# A minibinder against a DUF5648 protein from Trichuris trichiura

The binder covered a surface formed by a short helical stretch and the neighbouring strands and loops of the DUF5648 domain-containing protein from Trichuris trichiura. The starting design, a 68-residue minibinder, met this surface with two helices. All structures and binding outcomes described here were predicted from models of the interface, and none was measured.

Target sequence: MRLALGKIFPLDSLEKVTRYYSTRATDNRLETDTTVGMQGGLFAQGFGSLGVIGRWVSTSKSSGNACTQLKPVYKLYSSRQTSTYYMINQDLMMRRQSDPGYTNMGIVGYAVSGEGVCQATVPVYEFWRRNYGIVQVPARQMPLYLLSSSGYVWQGVSFAIWPEVF

Starting binder sequence: GGDDDDDDDEKDAELRDQLAHLYKYRRKLREELKKDPGNEEAKEELELVEEVIEETRAELRRRARRRQ

Predicted starting complex, target first:
């Protein structure tokens, strides 16, 4: 495993992604050590860490690798749902960006469409709940949202990324 | 009608996809508990995963009965 990834990526290009959530803001965020400091007042908004979910390719080191299927991870904020959405589907991003209820917050990293692409093994699971918006979670958090009592609706796999430890 | 059949097929496929991901995670938890049987967090997670698996399988059975 470790050797296979090193043949595809300079290993320092794979940066840790941490999930944050705020029940106060009803918002799910995926941040890296690089991006978390740019969020001004994240702690004051009630966000807490729910742990590292995996690694994606950093924006500063996204070239010079053997993965031809890398796609940008777009970050958009919906004021209507008070929710932050992460997607690699450019058509979806463009449709949301054209809606004045969304703010385009830029490309935050690179990922792939699914497990097995460029040796990605970590799916990021997407759920939606009316008035709560989207959450995007690792496998260890997925069952909580699959429970019918959660009120969340399965949306599938948003994208796949790489393991925290390799 | 035909539209109902297509929606049923899509929903069943979705539920089976959810189960595949649940079974994969359950396997990982079972492997972890073999290495560390005292991992209380993994035990609690396994209980939750088993509950969700049963809930999902029950829904598939309910949907199958409704079509008969």
């Amino acid at each position: 495993m470790r050797l296979a990834l090193g043949k595809i990526f300079p290993l320092d290009s794979l940066e840790k992604v941490t999930r944050y959530y705020s029940t106060r803001a009803t918002d799910n965020r995926l941040e890296t050590d690089t991006t978390v400091g740019m969020q001004g007042g994240l702690f004051a908004q009630g966000f807490g860490s729910l742990g590292v979910i995996g690694r994606w390719v950093s924006t500063s080191k996204s070239s010079g690798n053997a993965c031809t299927q890398l796609k940008p991870v777009y970050k958009l904020y919906s004021s209507r749902q008070t929710s932050t959405y992460y997607m690699i589907n450019q058509d979806l991003m463009m449709r949301r960006q054209s809606d004045p209820g969304y703010t385009n917050m830029g490309i935050v990293g690179y990922a792939v469409s699914g497990e097995g692409v460029c040796q990605a093994t970590v799916p990021v699971y997407e759920f939606w709940r009316r008035n709560y918006g989207i959450v995007q979670v690792p496998a260890r958090q997925m069952p909580l949202y699959l429970l019918s009592s959660s009120g969340y609706v399965w949306q599938g796999v948003s994208f796949a990324i790489w393991p925290e430890v390799f | 009608g035909g539209d109902d059949d297509d929606d049923d097929d899509e929903k069943d496929a979705e539920l089976r996809d959810q189960l595949a991901h649940l079974y994969k995670y359950r396997r990982k938890l079972r492997e972890e508990l073999k290495k560390d049987p005292g991992n209380e967090e993994a035990k609690e997670e396994l209980e939750l995963v088993e509950e969700v698996i049963e809930e999902t399988r029950a829904e598939l059975r309910r949907r199958a009965r409704r079509r008969q």

The site ran from A139 to S148 of the target and also took in E115, Y125 and W154. Each mutant was compared with the baseline, the best design available at that point.

## The central face and its charged edge

The first mutant, Q18R/L22R, altered binder helix 1, where Q18 had rested against target L146 and W154, and L22 against M142 and L146. Predicted binding worsened greatly. No reliable bound arrangement emerged. Two long, charged side chains probably suited this nonpolar surface poorly, although their effects could not be separated.

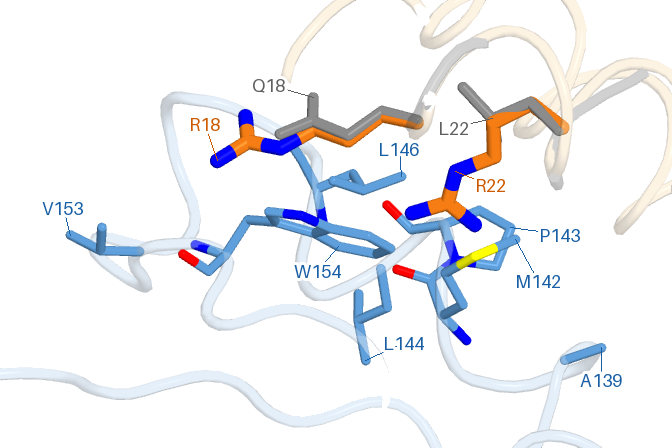
Q18R/L22R laid onto the earlier design's pose near target M142, L146 and W154, with old side chains in gray, new ones in orange and target residues in blue. Each close-up shows one of several predicted models, with close polar atoms joined by dashes; the description keeps to bonds found in a majority of the models.

K24Y replaced the helix 1 lysine that formed a salt bridge with E115, in a target loop. The modelled interaction lost much of the baseline's strength. The tyrosine found no stable partner, suggesting that an uncharged ring could not stand in for the ion pair.

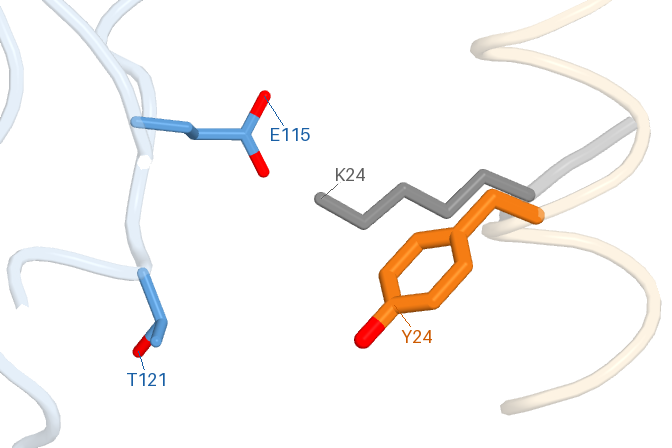
K24Y beside target E115 and T121.

K24E/V49I reversed the charge facing target E115 and enlarged a helix 2 valine that lay against P143. Predicted engagement of the target was sharply reduced, and the complex could not be modelled with confidence. Repulsion between the glutamates was a plausible cause, but crowding by the isoleucine could not be excluded.

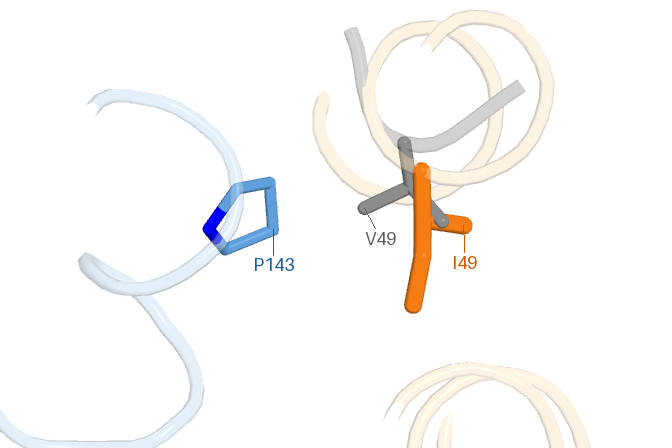
V49I, from the K24E/V49I mutant, beside target P143.

## Helix against helix

L48M/E55D changed two residues on binder helix 2. L48 had touched target P143, L144 and L147, while E55 had lain against S148 and hydrogen-bonded to its side chain and backbone. Computed binding was far poorer. M48 retained P143 and L144 but not L147, D55 made no lasting contact, and binder E51 also lost L147. Weaker coverage of L147 and the shorter reach of aspartate could each have contributed.

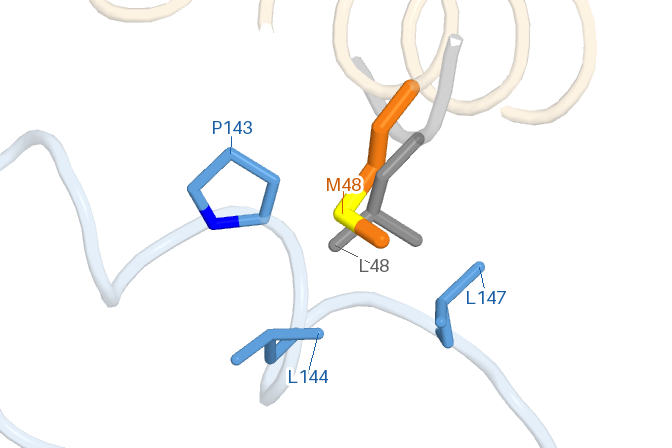
L48M, from the L48M/E55D mutant, with target P143, L144 and L147.

V52T put a hydroxyl in place of a methyl group on the binder valine that sat among target P143, L146 and L147. The predicted interaction was much weaker than that of the baseline. Threonine touched the same residues, which pointed to polarity as the cause: burying a hydroxyl among hydrocarbons strips it of water without offering a new hydrogen bond.

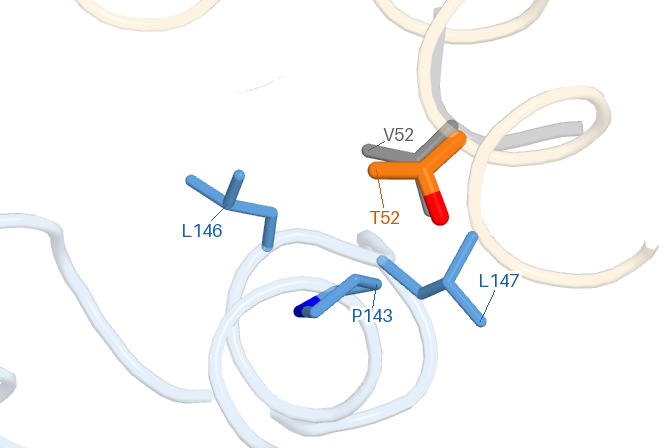
V52T among target P143, L146 and L147.

L48I exchanged the leucine against target P143, L144 and L147 for its isomer. Modelled engagement was reduced. Isoleucine kept P143 and L144 but, like methionine, missed L147. Shape therefore appeared to matter here as well as hydrophobicity, with the branched tip of leucine best placed to span the patch.

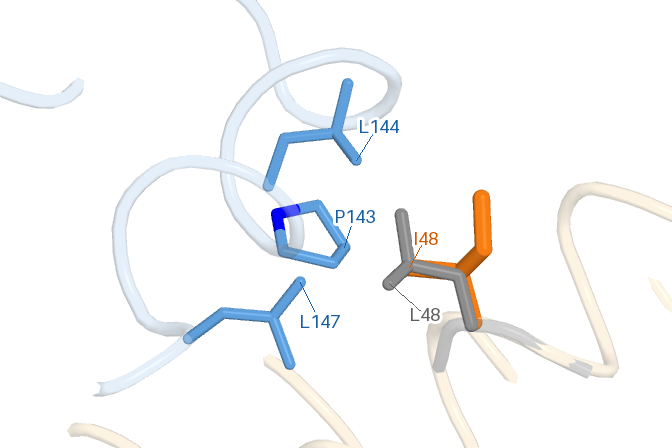
L48I with target P143, L144 and L147.

E14A/L48Y trimmed a helix 1 glutamate that touched target W154 and put an aromatic ring at the position facing P143, L144 and L147. Predicted binding deteriorated markedly, and no dependable placement of the binder was found. A poor fit of tyrosine would agree with the other L48 mutants, though E14A may have shared the cost.

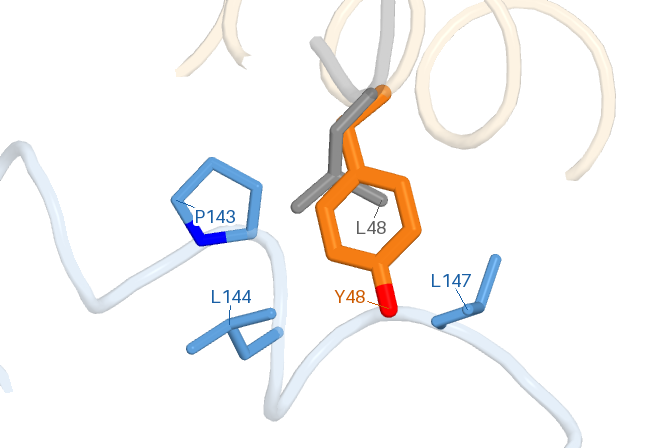
L48Y, from the E14A/L48Y mutant, with target P143, L144 and L147.

## Around target L146

Q18L made nonpolar the binder glutamine that lay against target L146 and W154. The computed interaction fell far below the baseline. The model gave no trustworthy complex, leaving no contacts to explain the loss. Together with the earlier arginine mutant, this hinted that the slim, neutral side chain of glutamine was hard to replace.

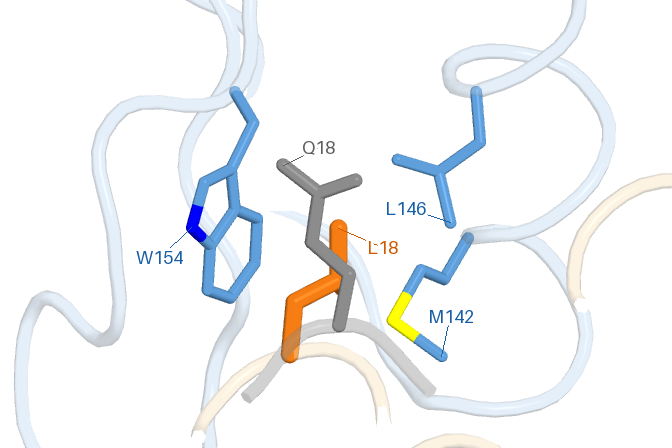
Q18L near target M142, L146 and W154.

T56K lengthened a helix 2 residue that had made no consistent contact with the target. Predicted engagement improved, and the mutant became the baseline. K56 lay against target L146 and hydrogen-bonded to its backbone. Lysine probably served a double purpose, its methylene groups covering the leucine and its amine reaching a carbonyl too distant for threonine.

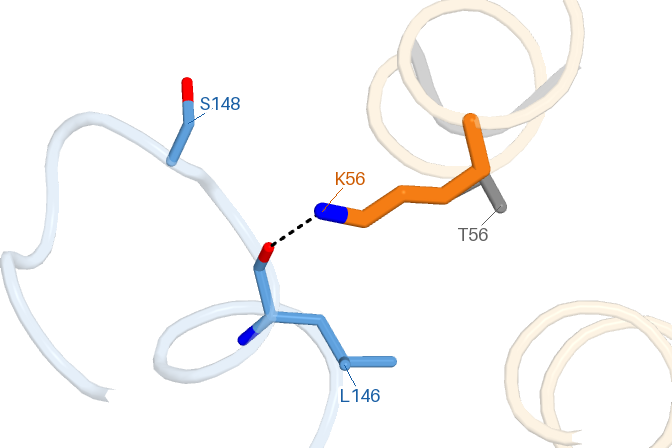
T56K near target L146 and S148.

## The rim of the interface

K24V, made with T56K in place, shortened the binder lysine paired with target E115. Predicted binding worsened. Valine had no regular partner, and a contact that binder L22 made with P143 in this baseline also disappeared. Every replacement of K24 had now given up the positive charge, making the lost salt bridge the likeliest common cause.

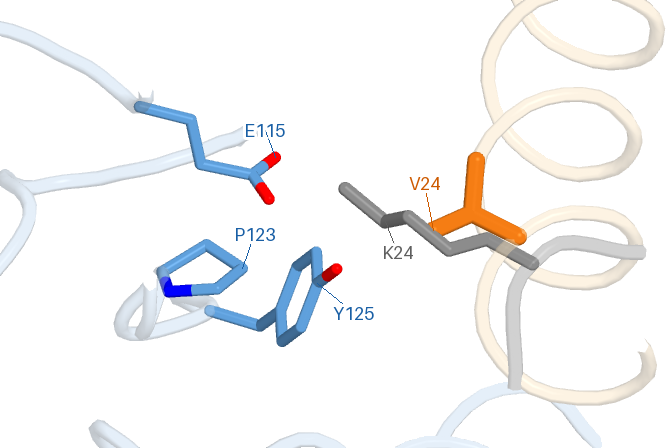
K24V near target E115, P123 and Y125.

E14S/E45L replaced two binder glutamates: E14 had lain against target W154, and E45, on helix 2, had only grazed R140. The modelled interaction gained strength, and both mutations joined T56K in the baseline. L45 settled against R140, while S14 merely brushed W154. Binder D17 now touched and hydrogen-bonded to W154, Y25 gained M142, and L22 lost P143. Leucine may have suited the aliphatic stem of the arginine, and serine may have made room for D17, but neither mutation was tested alone.

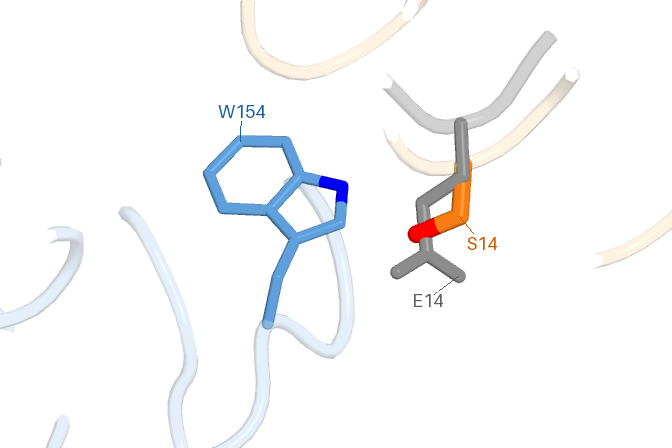
E14S, from the E14S/E45L mutant, beside target W154.

L45M altered the newly introduced leucine against target R140. Predicted engagement was comparable to the baseline, so leucine was kept. Methionine touched P143 instead, suggesting that a nonpolar side chain here could use either neighbour.

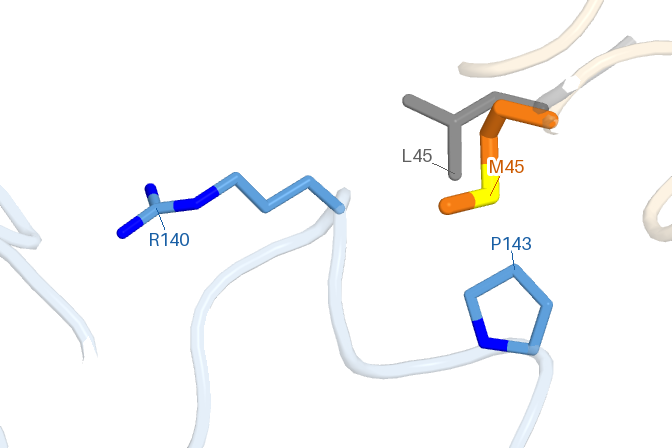
L45M near target R140 and P143.

E51D shortened a helix 2 glutamate that leaned on target L147. Computed binding held steady, and the mutation was not adopted. Aspartate no longer reached the target consistently, implying that the original contact had contributed little.

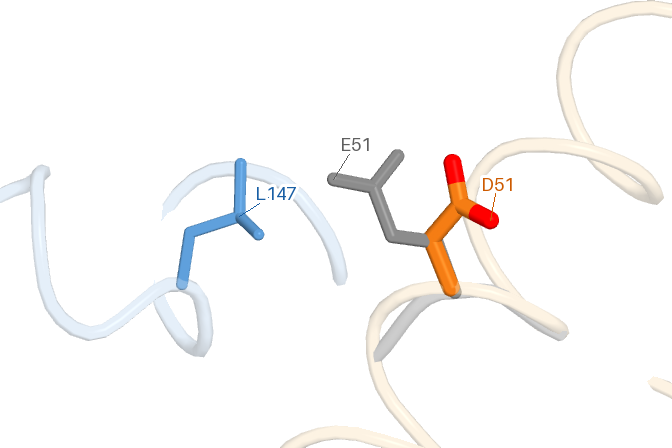
E51D beside target L147.

E51F offered L147 an aromatic ring in place of the same glutamate. The predicted interaction kept roughly the strength of the baseline, which was left unchanged. Phenylalanine did contact L147, but the position was perhaps too exposed for added hydrophobicity to pay.

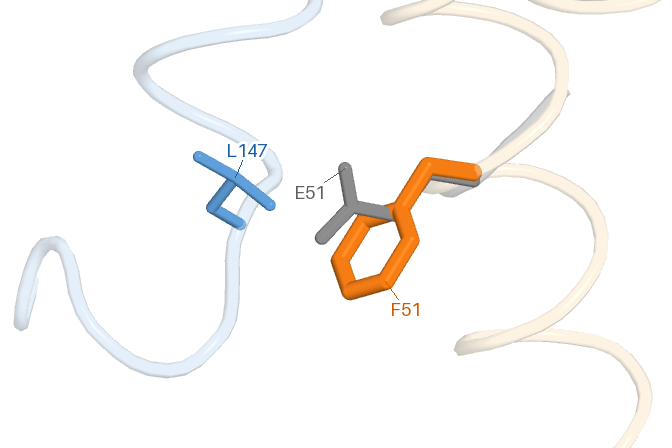
E51F beside target L147.

## The start of helix 1

D17Q replaced the binder aspartate that touched and hydrogen-bonded to target W154. Modelled engagement changed little, and aspartate was retained. Glutamine preserved both interactions, although binder Y25 lost M142. A negative charge therefore seemed unnecessary at this position.

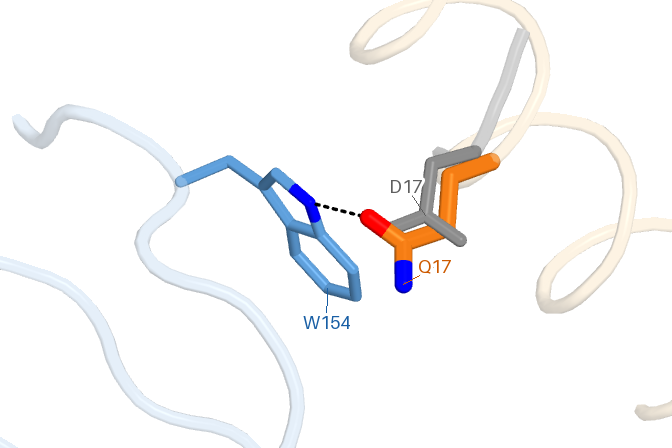
D17Q beside target W154.

D17S put a smaller polar residue in place of that same partner of W154. Predicted binding was again steady, and the baseline stood. Serine lacked the hydrogen bond and scarcely reached the tryptophan. The bond thus appeared dispensable, weakening the case that it explained the gain from E14S/E45L.

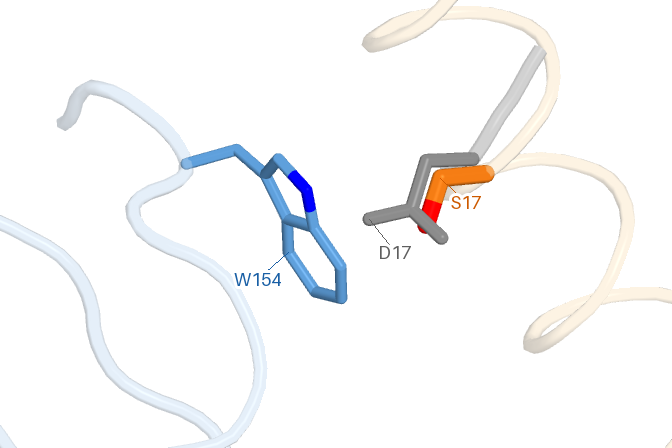
D17S beside target W154.

D7E lengthened a residue in the binder's acidic N-terminal stretch that had no stable target contact. The computed interaction matched the baseline, and the mutation was set aside. Glutamate likewise stayed clear of the target, consistent with a position outside the interface.

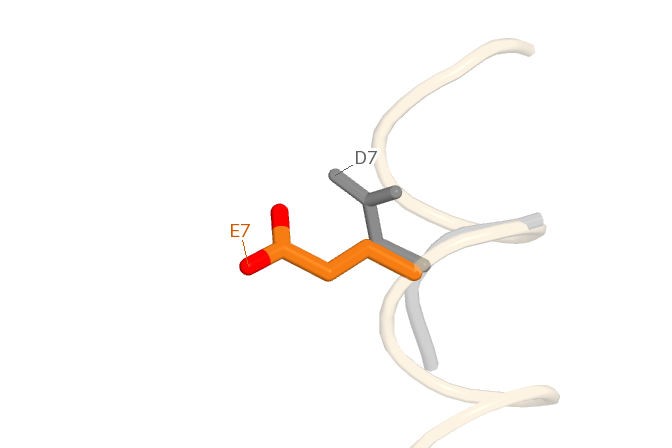
D7E, with no target residue close enough to be drawn.

## Around target L147 and S148

E55S removed the helix 2 glutamate that lay against target S148 and hydrogen-bonded to its side chain and backbone. Predicted engagement remained comparable, and the mutation was not carried forward. Serine made no persistent contact, so those bonds seemed to add little in this baseline. That cast suspicion on L48M in the earlier L48M/E55D mutant, although aspartate differs from serine and that design had lacked K56 nearby.

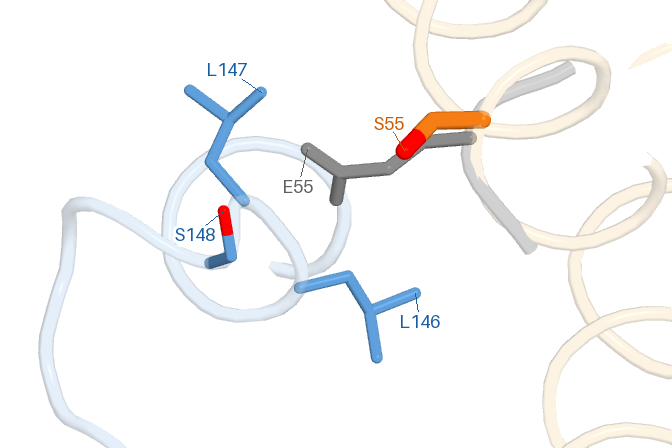
E55S near target L146, L147 and S148.

E51A cut the binder glutamate beside target L147 back to a methyl group. Modelled binding was essentially unchanged, as was the baseline. Alanine lost the contact, supporting the inference from aspartate and phenylalanine that this position mattered little.

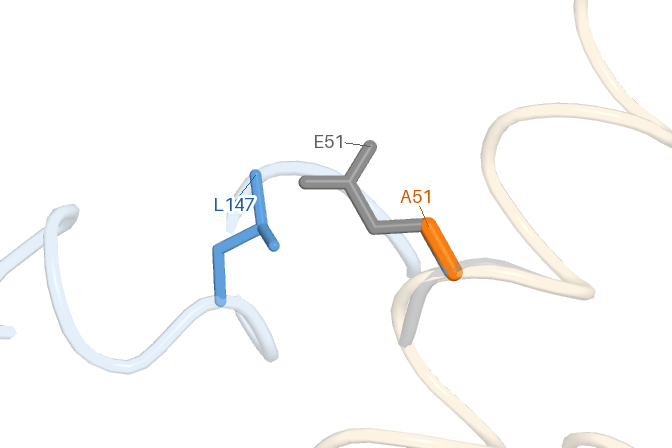
E51A beside target L147.

## The interface as a whole

The best design overall carried E14S/E45L/T56K. Its interface was modelled with confidence, and its predicted binding was far better than that of the starting design.

Final binder sequence: GGDDDDDDDEKDASLRDQLAHLYKYRRKLREELKKDPGNEEAKELLELVEEVIEEKRAELRRRARRRQ

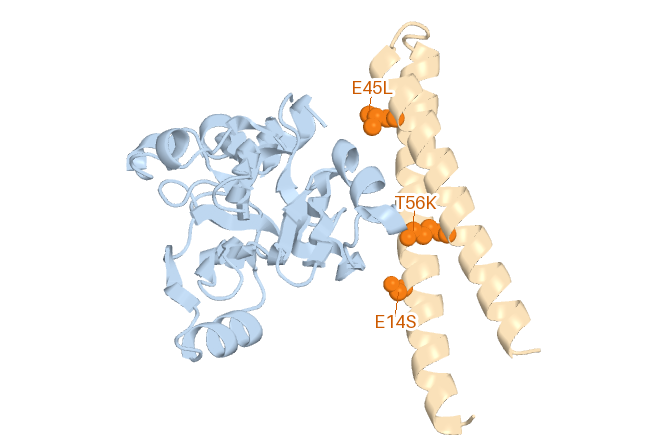
The final complex, with the target in pale blue, the binder in pale orange and the side chains that differ from the start as orange spheres.

The predictions favored a closely fitted nonpolar core over target P143, L146 and L147, with leucine at binder position 48 and valine at 52. They also favored keeping the neutral Q18 against target L146 and W154, and the positive K24 opposite E115. Binder L22 and V49 belonged to the core but were changed only alongside other residues. H21, hydrogen-bonded to target Y125, and Y25, spread over A139, R140, M142 and P143, were never varied.

At the edges, the predictions favored lysine at binder position 56, reaching the backbone of target L146, and serine at 14 combined with leucine or methionine at 45. Positions 7, 17, 51 and 55 tolerated the single mutations tried in the improved design, even where hydrogen bonds were lost. The changes predicted to be worth avoiding were a hydroxyl at 52, a differently shaped side chain at 48, leucine at 18, paired arginines at 18 and 22, and loss of the positive charge at 24.